The target is a CheW-like domain-containing protein from Cyanobacteriota, possibly a single domain of it. Its binding site spans several strands, the neighboring loops and a short stretch of helix.

Target sequence: MLLLLFHLGDERYAIDGTKVVEIIPQVLLRKLYQAPKYVAGVFNYRSKIVPAIDLCYLIGEYPCRHCLSTRIIIVNYPMPDGTTRYLGLMAERVTDTLYKSEEEWMSTEVSSEVAAYFGEMIPEKDGMIQRLRVDKLLSDAQRSWLLPENRSQ

Starting design, a 71-residue minibinder: SEYRRRLEAFLRRHGYRLLDSGDDGFIQRPDGSRLPFANLPPDILEDYQRFMEDDPEVIAEGRRLVEEVRQ

Folding the sequences together gives this model.
């Protein structure tokens, strides 16, 4: 599987490359007042208002640093009705990709209830990479709040 | 690279010098004091984000990553 690599602080993470639509720079976002702190804001993408979440805040409860390689990863987020919506993921050091055979992926027997979005660990010669499950990043409540399903008409 | 040269020019227009390129780099204020690049003041952070949005090498890097990860 081809993986997109990034950092949240000092730790390496990956997502499935098939989920990635586009990688854009850290563009100026419109703030949403009263949104949860992990919501970085909204932006216009292909004539749609797309929310961006701060992955550093979602996972580690601190904001992404606005470094040179901090970017927004646009993904297709699955909805309960079988459609997808655009979602922006702000992350640090979005600079590399990696191919890894799924046979090399390691499941952990430590508590599986740590967080729903943690997937397999991926061994690498410089340490372990934590895979994130894009489809589990938001709880049902978070998804309903950020990506409402009710379209006019 | 030309990106680094354009970044240095942008910072100079705001009164800063780039001391170290990279995510853990520093910039220098006119008074000689240093701050981490990641701690850009709010008043220049918005201009920096606009600079990044339009920079051709930043855009090209994002496209390269998508092409690699989808192949």
């Amino acid at each position: 599987m081809l993986l997109l690599l990034f950092h949240l602080g000092d730790e390496r993470y990956a997502i499935d490359g098939t989920k990635v639509v586009e990688i854009i720079p850290q563009v100026l976002l419109r703030k949403l007042y009263q949104a949860p702190k992990y919501v970085a804001g909204v932006f216009n993408y292909r004539s749609k208002i797309v929310p961006a979440i701060d992955l550093c805040y979602l996972i580690g409860e601190y904001p992404c640093r606005h470094c040179l390689s901090t970017r927004i990863i646009i993904v297709n987020y699955p909805m309960p009705d079988g459609t997808t919506r655009y979602l922006g993921l702000m992350a640090e050091r979005v600079t590399d990709t990696l191919y890894k055979s799924e046979e090399e992926w390691m499941s952990t027997e430590v508590s599986s209830e740590v967080a729903a979005y943690f997937g397999e660990m991926i061994p690498e010669k410089d340490g372990m990479i934590q895979r994130l499950r894009v489809d589990k990043l938001l709880s049902d409540a978070q998804r309903s709040w950020l990506l409402p399903e009710n379209r006019s008409q | 690279s030309e990106y680094r040269r354009r970044l240095e020019a942008f910072l100079r227009r705001h009164g800063y010098r780039l001391l170290d390129s990279g995510d853990d780099g520093f910039i220098q204020r006119p008074d000689g004091s240093r701050l981490p690049f990641a701690n850009l003041p709010p008043d220049i952070l918005e201009d920096y984000q606009r600079f990044m949005e339009d920079d051709p090498e930043v855009i090209a890097e994002g496209r390269r990553l998508v092409e690699e990860v989808r192949q």

At the start, the binder's third helix lay along target Ile23 and Val94 to Thr97, its second helix covered target Pro25 to Leu28, and its loops met target Arg65 to Ser69. All structures and outcomes here are model predictions, untested by experiment.

The first variant was Tyr3→Phe + Arg64→Tyr + Glu68→Gln. Tyr3, in the first helix, had grazed target Leu68; in the third, Arg64 had grazed target Thr95 and Glu68 had hydrogen-bonded to target Thr97. According to the model, the set likely enhanced binding, and it became the best design so far. Gln68 rested on Thr97 without the hydrogen bond, while Phe3 and Tyr64 made no lasting contact. Binder Glu61 gained a salt bridge to target Arg71, and binder Asp24 lost its bridge to target Arg93. These shifts did not clearly explain the gain.

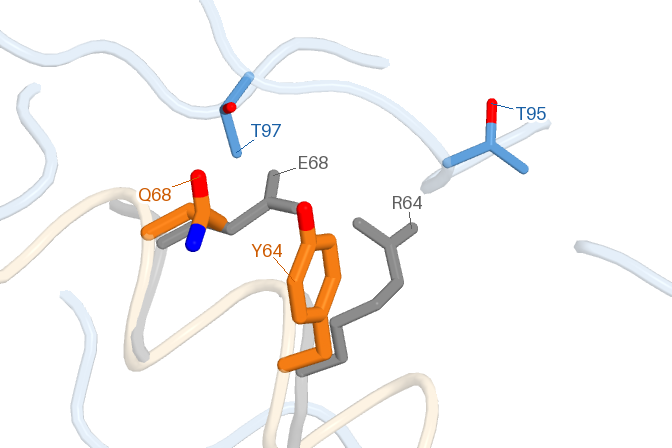
Glu68→Gln and Arg64→Tyr, with old side chains gray, new ones orange, and target Thr95 and Thr97 blue. Dashes in these pictures mark polar contacts in a single prediction; the text follows the consensus of the predictions, so the two can differ.

Glu46→Arg + Val69→Ile + Arg70→Glu followed. Glu46 had touched target Leu28, Val69 had sat against target Leu4, Gly17 and Thr97, and Arg70 had hydrogen-bonded to the backbone of target Val20. The variant was predicted to bind worse and was dropped. Arg46 and Ile69 kept their partners, Ile69 adding Val20, but Glu70 disengaged. That loss may have mattered, since glutamate cannot donate a hydrogen bond to a backbone carbonyl.

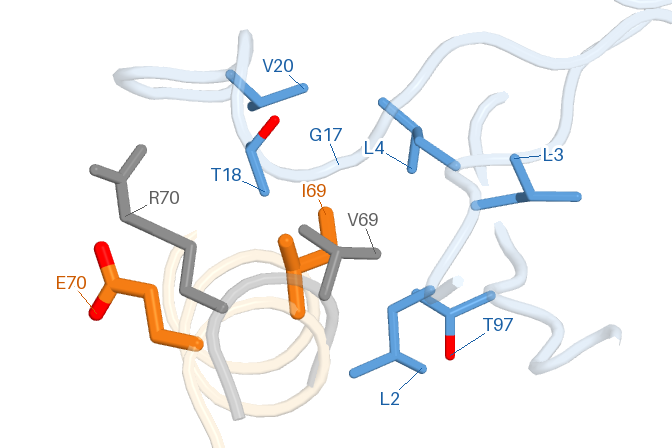
Val69→Ile and Arg70→Glu near target Leu4, Gly17, Val20 and Thr97.

Asp23→Glu + Ala38→Ser + Gly62→Ala changed a loop aspartate hydrogen-bonded to target Leu68 and Ser69, and small residues skimming target Arg65 to Cys67 and Ile23, respectively. The mutations were predicted to strongly disfavor complex formation and were discarded. Ser38 met Arg65 and Ala62 met Ile23, but Glu23 lost the bond to Leu68, suggesting that its extra length fitted this loop poorly.

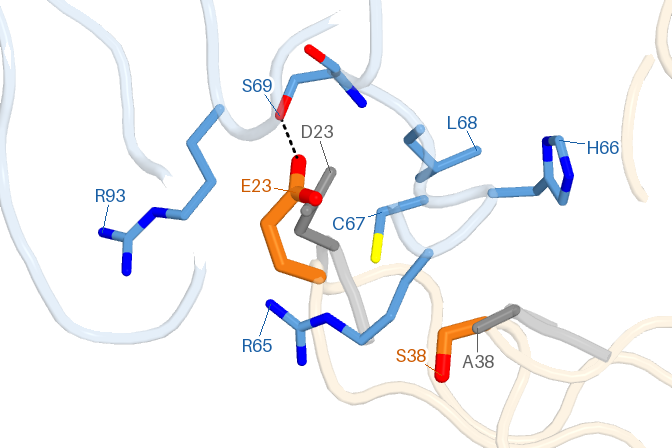
Asp23→Glu and Ala38→Ser beside target Arg65 to Ser69.

In Leu7→Met + Ala38→Gly + Val66→Asn, Leu7 had leaned on target Leu68, Ala38 had skimmed the same loop, and Val66 had covered target Glu22 and Ile23. Their computed effect was to weaken binding, so they were not kept. Met7 loosened, while Gly38 and Asn66 hydrogen-bonded to the target backbone at His66 and Ile23. These bonds apparently did not offset losses that included binder Arg70's bond to target Val20.

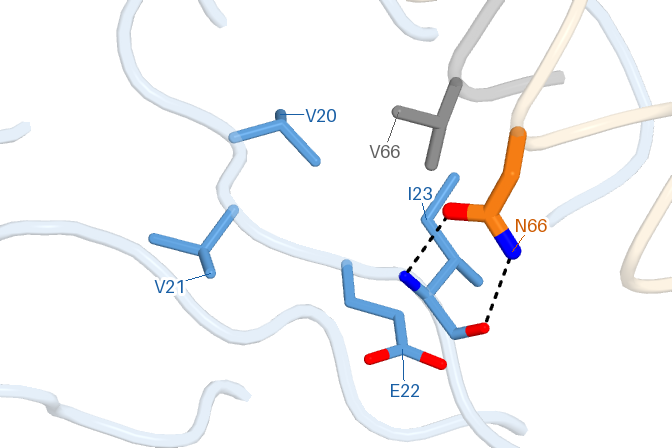
Val66→Asn with target Val20 to Ile23.

Gly22→Leu + Leu65→Gln + Gln71→Met replaced a third-helix leucine seated on target Ile23, Thr95 and Asp96; Gly22 and Gln71 had only brushed target Leu68 and Leu2. The set greatly weakened predicted binding and was dropped. No reliable complex emerged. Polarity at position 65 or bulk at 22 could have been responsible.

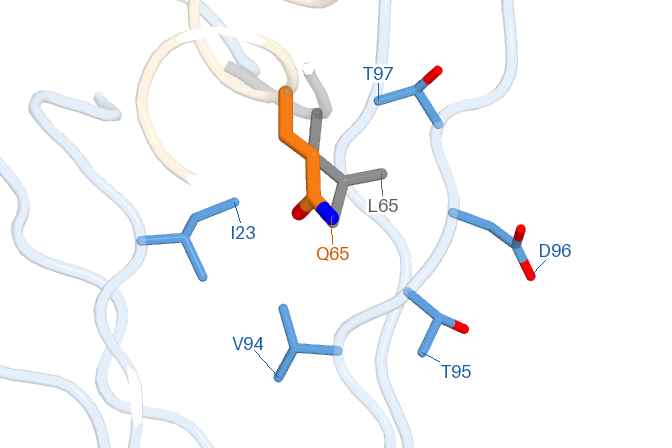
Leu65→Gln with target Ile23 and Val94 to Thr97.

Before Arg29→Ala + Phe37→His + Glu53→Leu, Arg29 had no stable partner, Phe37 lay on target Leu68, and Glu53 lay on target Val27. The model indicated that binding likely diminished, and the variant was set aside. Ala29 stayed clear, His37 kept Leu68 and Leu53 added target Pro25, but binder Asp23 lost its bond to Leu68. The more polar histidine may have suited that leucine less well.

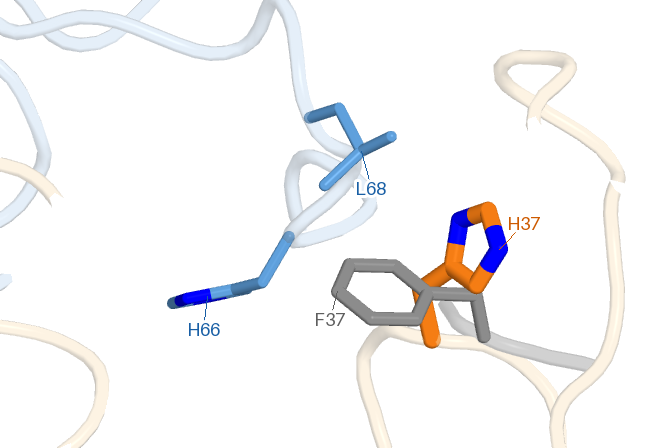
Phe37→His beside target His66 and Leu68.

Asp23→Leu + Val66→Lys + Arg70→Val involved Asp23's hydrogen bonds to target Leu68 and Ser69, Val66's contact with target Glu22 and Ile23, and Arg70's bond to target Val20. This binder was expected to bind far worse and was discarded. Lys66 shifted to target Val20 and Val21, while Leu23 and Val70 largely disengaged, probably because nonpolar side chains cannot supply those bonds.

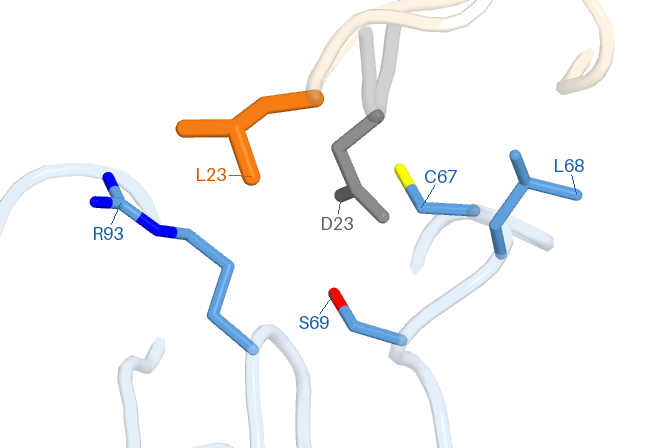
Asp23→Leu with target Cys67 to Ser69 and Arg93.

In Phe37→His + Ala38→Pro + Asp43→Glu, Phe37 had rested on target Leu68, Ala38 had brushed target Arg65 to Cys67, and Asp43 had no regular partner. Modelled complex formation was heavily disfavored, and the set was dropped. His37 and Pro38 made only glancing contact, and Glu43 none that lasted. Binder Leu40 now bonded to the backbone of target His66, while binder Asp23 lost its hydrogen bonds. Proline's rigid backbone may have repositioned the loops.

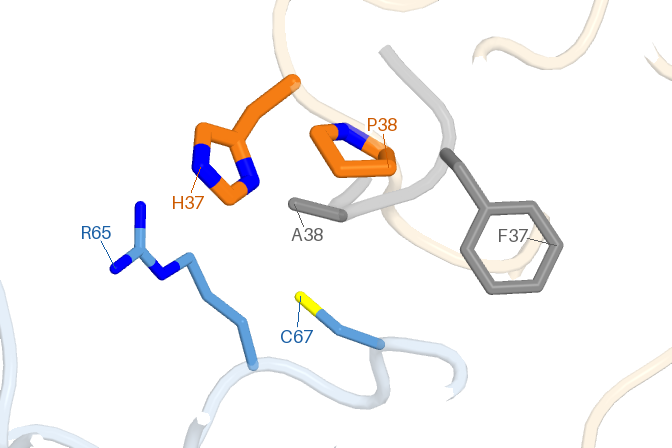
Ala38→Pro and Phe37→His near target Arg65 and Cys67, with the old binder overlaid on the new pose.

Gln49→Arg + Val66→Leu + Gln68→Glu altered residues touching target Gln26 and Val27, Glu22 and Ile23, and Thr97, respectively. What it did to predicted binding was weaken it, so it was not kept. Arg49 added target Leu28, but Leu66 left Ile23 for target Val20 and Val21, and Glu68 scarcely reached Thr97. A poorer seating of the third helix was a plausible cause.

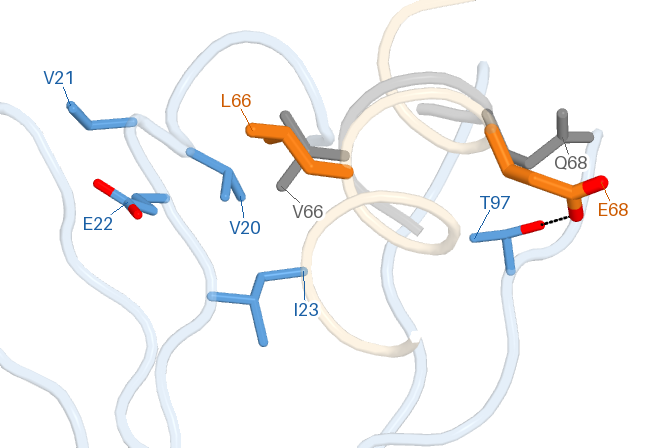
Val66→Leu and Gln68→Glu with target Val20 to Ile23 and Thr97.

In Gln49→Phe + Val69→Trp + Arg70→Leu, Gln49 had met target Gln26 and Val27, Val69 target Leu4, Gly17 and Thr97, and Arg70 target Val20. The mutations sharply weakened computed binding and were discarded. The binder could not be placed with confidence; tryptophan was perhaps too large for valine's place, and leucine lacks arginine's hydrogen-bond donors.

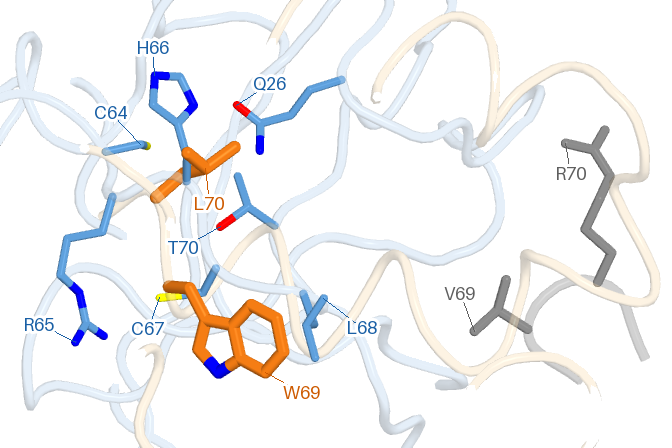
Val69→Trp and Arg70→Leu overlaid on the earlier pose, with target Gln26 and Cys64 to Leu68.

Gly22→Tyr + Val66→Leu + Arg70→Val changed the glycine near target Leu68, the valine on target Glu22 and Ile23, and the arginine bonded to target Val20. By the model's account, binding likely fell steeply, and the variant was dropped. With no dependable structure, contacts could not explain why.

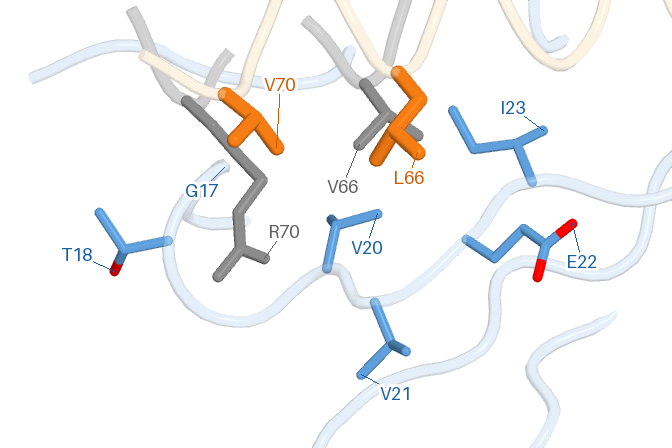
Val66→Leu and Arg70→Val near target Gly17 and Val20 to Ile23.

Before Phe37→Ile + Glu61→Lys + Gln68→Arg, Phe37 touched target Leu68, Glu61 formed a salt bridge with target Arg71, and Gln68 touched target Thr97. The variant was predicted to bind better and became the best design so far. Ile37 and Arg68 kept those partners. Lys61 lay along Arg71 and hydrogen-bonded to the backbone of target Thr95, while binder Tyr48 gained a bond to the backbone of target Cys67. These bonds may have outweighed the lost salt bridge, though no mutation could be credited alone.

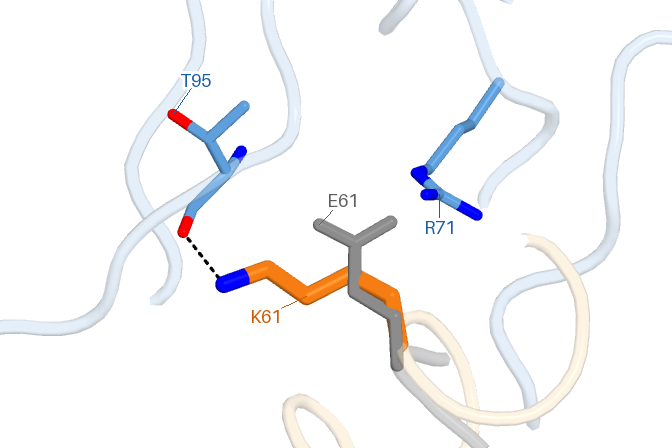
Glu61→Lys with target Arg71 and Thr95.

Glu46→Gln + Glu53→Leu + Leu65→Glu replaced second-helix glutamates on target Leu28 and Val27, and the leucine against target Ile23 and Val94 to Asp96. In the model it strongly disfavored complex formation, and it was discarded. No trustworthy arrangement was found, plausibly because burying a carboxylate beside Ile23 and the acidic Asp96 is costly.

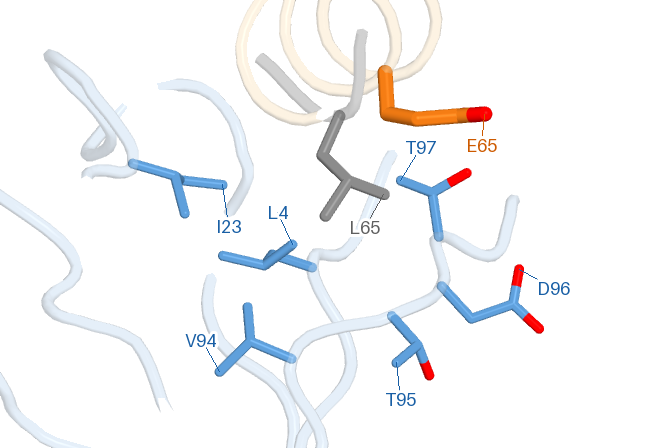
Leu65→Glu overlaid on the earlier pose, with target Ile23 and Val94 to Thr97.

In Ile37→Leu + Val69→Ala + Arg70→Lys, Ile37 had contacted target Leu68, Val69 target Leu4, Gly17 and Thr97, and Arg70 target Val20 and Val21. The expected effect was much weaker binding, so the set was dropped. Lys70 kept the bond to Val20 but left Val21, and Leu37 and Ala69 hardly reached the target. Looser packing was the likely cost.

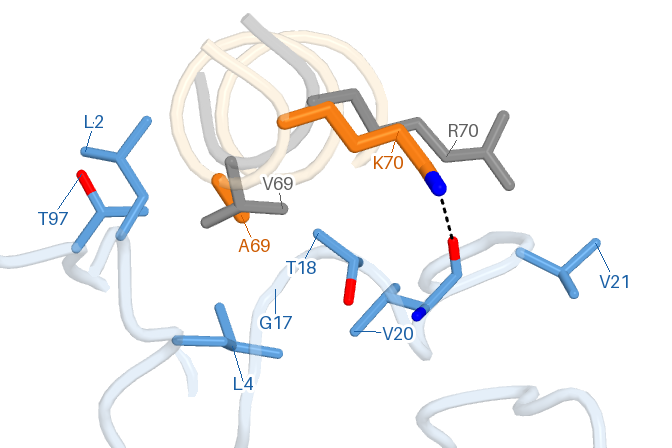
Val69→Ala and Arg70→Lys near target Leu4, Gly17, Val20, Val21 and Thr97.

Leu65→Phe + Val69→Ser + Arg70→Val changed the face of the third helix that met target Ile23, Leu4 and Val20, among others. It severely weakened predicted binding and was not kept. The binder's placement was uncertain; bulk at 65, polarity at 69 and a missing donor at 70 could each have contributed.

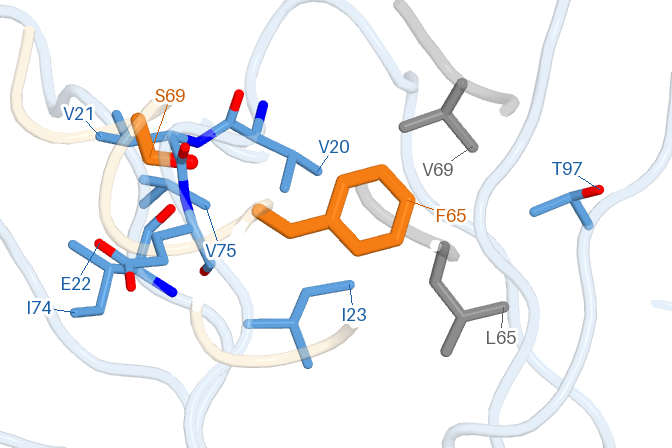
Leu65→Phe and Val69→Ser overlaid on the earlier pose, with target Val20 to Ile23 and Thr97.

Before Leu7→Ile + Ala38→Arg + Val66→Gly, Leu7 grazed target Leu68, Ala38 sat against target Arg65 and His66, and Val66 covered target Glu22 and Ile23. The model pointed to greatly diminished binding, and the variant was discarded. Ile7 changed little, but Arg38 brought positive charge beside Arg65, which lost its salt bridge to binder Asp24, and Gly66 scarcely met Ile23. Repulsion and lost packing probably both played a part.

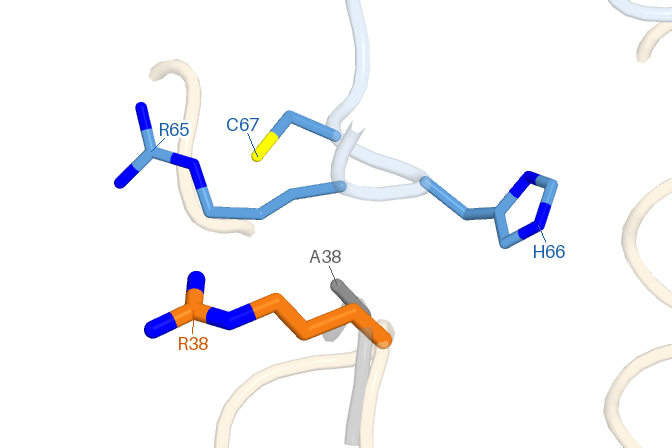
Ala38→Arg beside target Arg65 to Cys67.

In Asp23→Ser + Glu53→Ser + Leu65→Ile, Asp23 had bonded to target Leu68 and Ser69, Glu53 had touched target Val27, and Leu65 had covered target Ile23 and Val94 to Asp96. The variant was predicted to bind about as well and was not adopted. Ser23 held Leu68 and Ser69 through its backbone, Ser53 kept Val27, and Ile65 kept target Ile23 and Thr95. New packing by binder Ile59 and Val69 may have balanced contacts lost by binder Lys61 and Arg68.

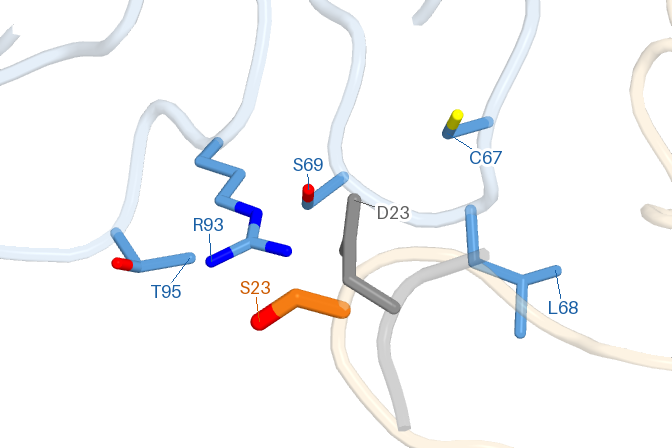
Asp23→Ser with target Cys67 to Ser69 and Arg93.

Asp23→Thr + Ala38→Ser + Arg70→Phe changed loop residues engaging target Arg65, His66, Leu68 and Ser69, and the arginine on target Val20 and Val21. Complex formation was computed to be far less favorable, and the set was dropped. No credible complex was available to show why, though phenylalanine could not have replaced arginine's hydrogen bond.

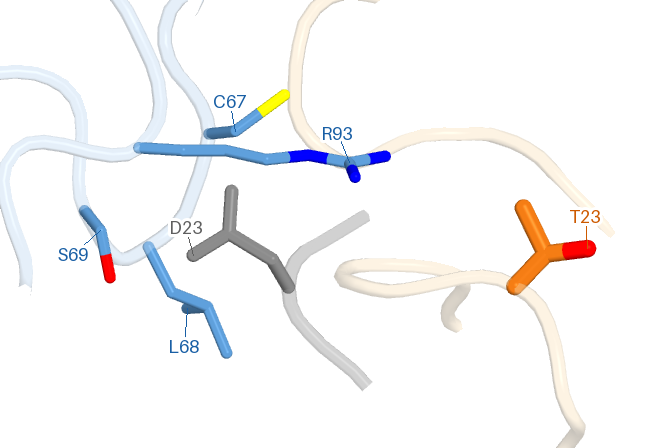
Asp23→Thr overlaid on the earlier pose, with target Cys67 to Ser69 and Arg93.

The best design overall carried Tyr3→Phe + Phe37→Ile + Glu61→Lys + Arg64→Tyr + Glu68→Arg. It had a confidently modelled interface and was predicted to bind far better than the start.

Final sequence: SEFRRRLEAFLRRHGYRLLDSGDDGFIQRPDGSRLPIANLPPDILEDYQRFMEDDPEVIAKGRYLVERVRQ

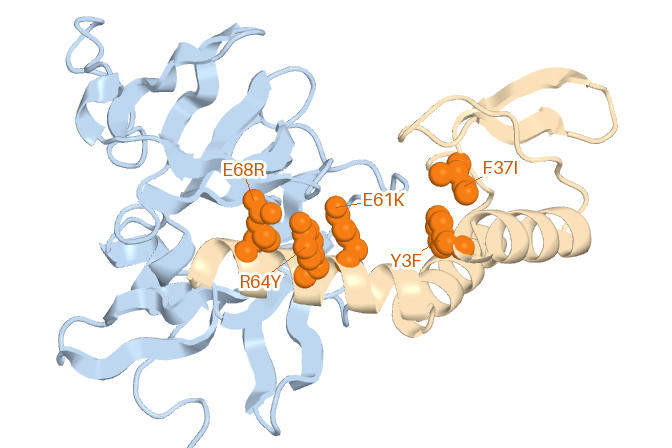
The final complex, with the target pale blue, the binder pale orange, and side chains that differ from the start as orange spheres.

Because mutations always came in groups, the preferences at single positions are inferences. Along the target's strands, the predictions favored a helix with closely fitting aliphatic side chains: leucine (or isoleucine) at binder position 65 and valine at 66 against target Ile23, and valine at 69 against target Leu4, Gly17 and Thr97. Around these they favored long basic residues, with binder Lys61 and Arg70 bonding to the target backbone at Thr95 and Val20, and binder Arg68 lying on target Thr97. Every variant that replaced binder Val66, Val69 or Arg70 fared worse.

At the target's Arg65 to Ser69 loop, the predictions favored aspartate or serine at binder position 23 for hydrogen bonding, isoleucine or phenylalanine at 37 against target Leu68, and alanine at 38. They argued against bulk at binder position 22, longer or nonpolar side chains at 23, histidine at 37, proline or positive charge at 38, and polar or aromatic residues at 65 and 69.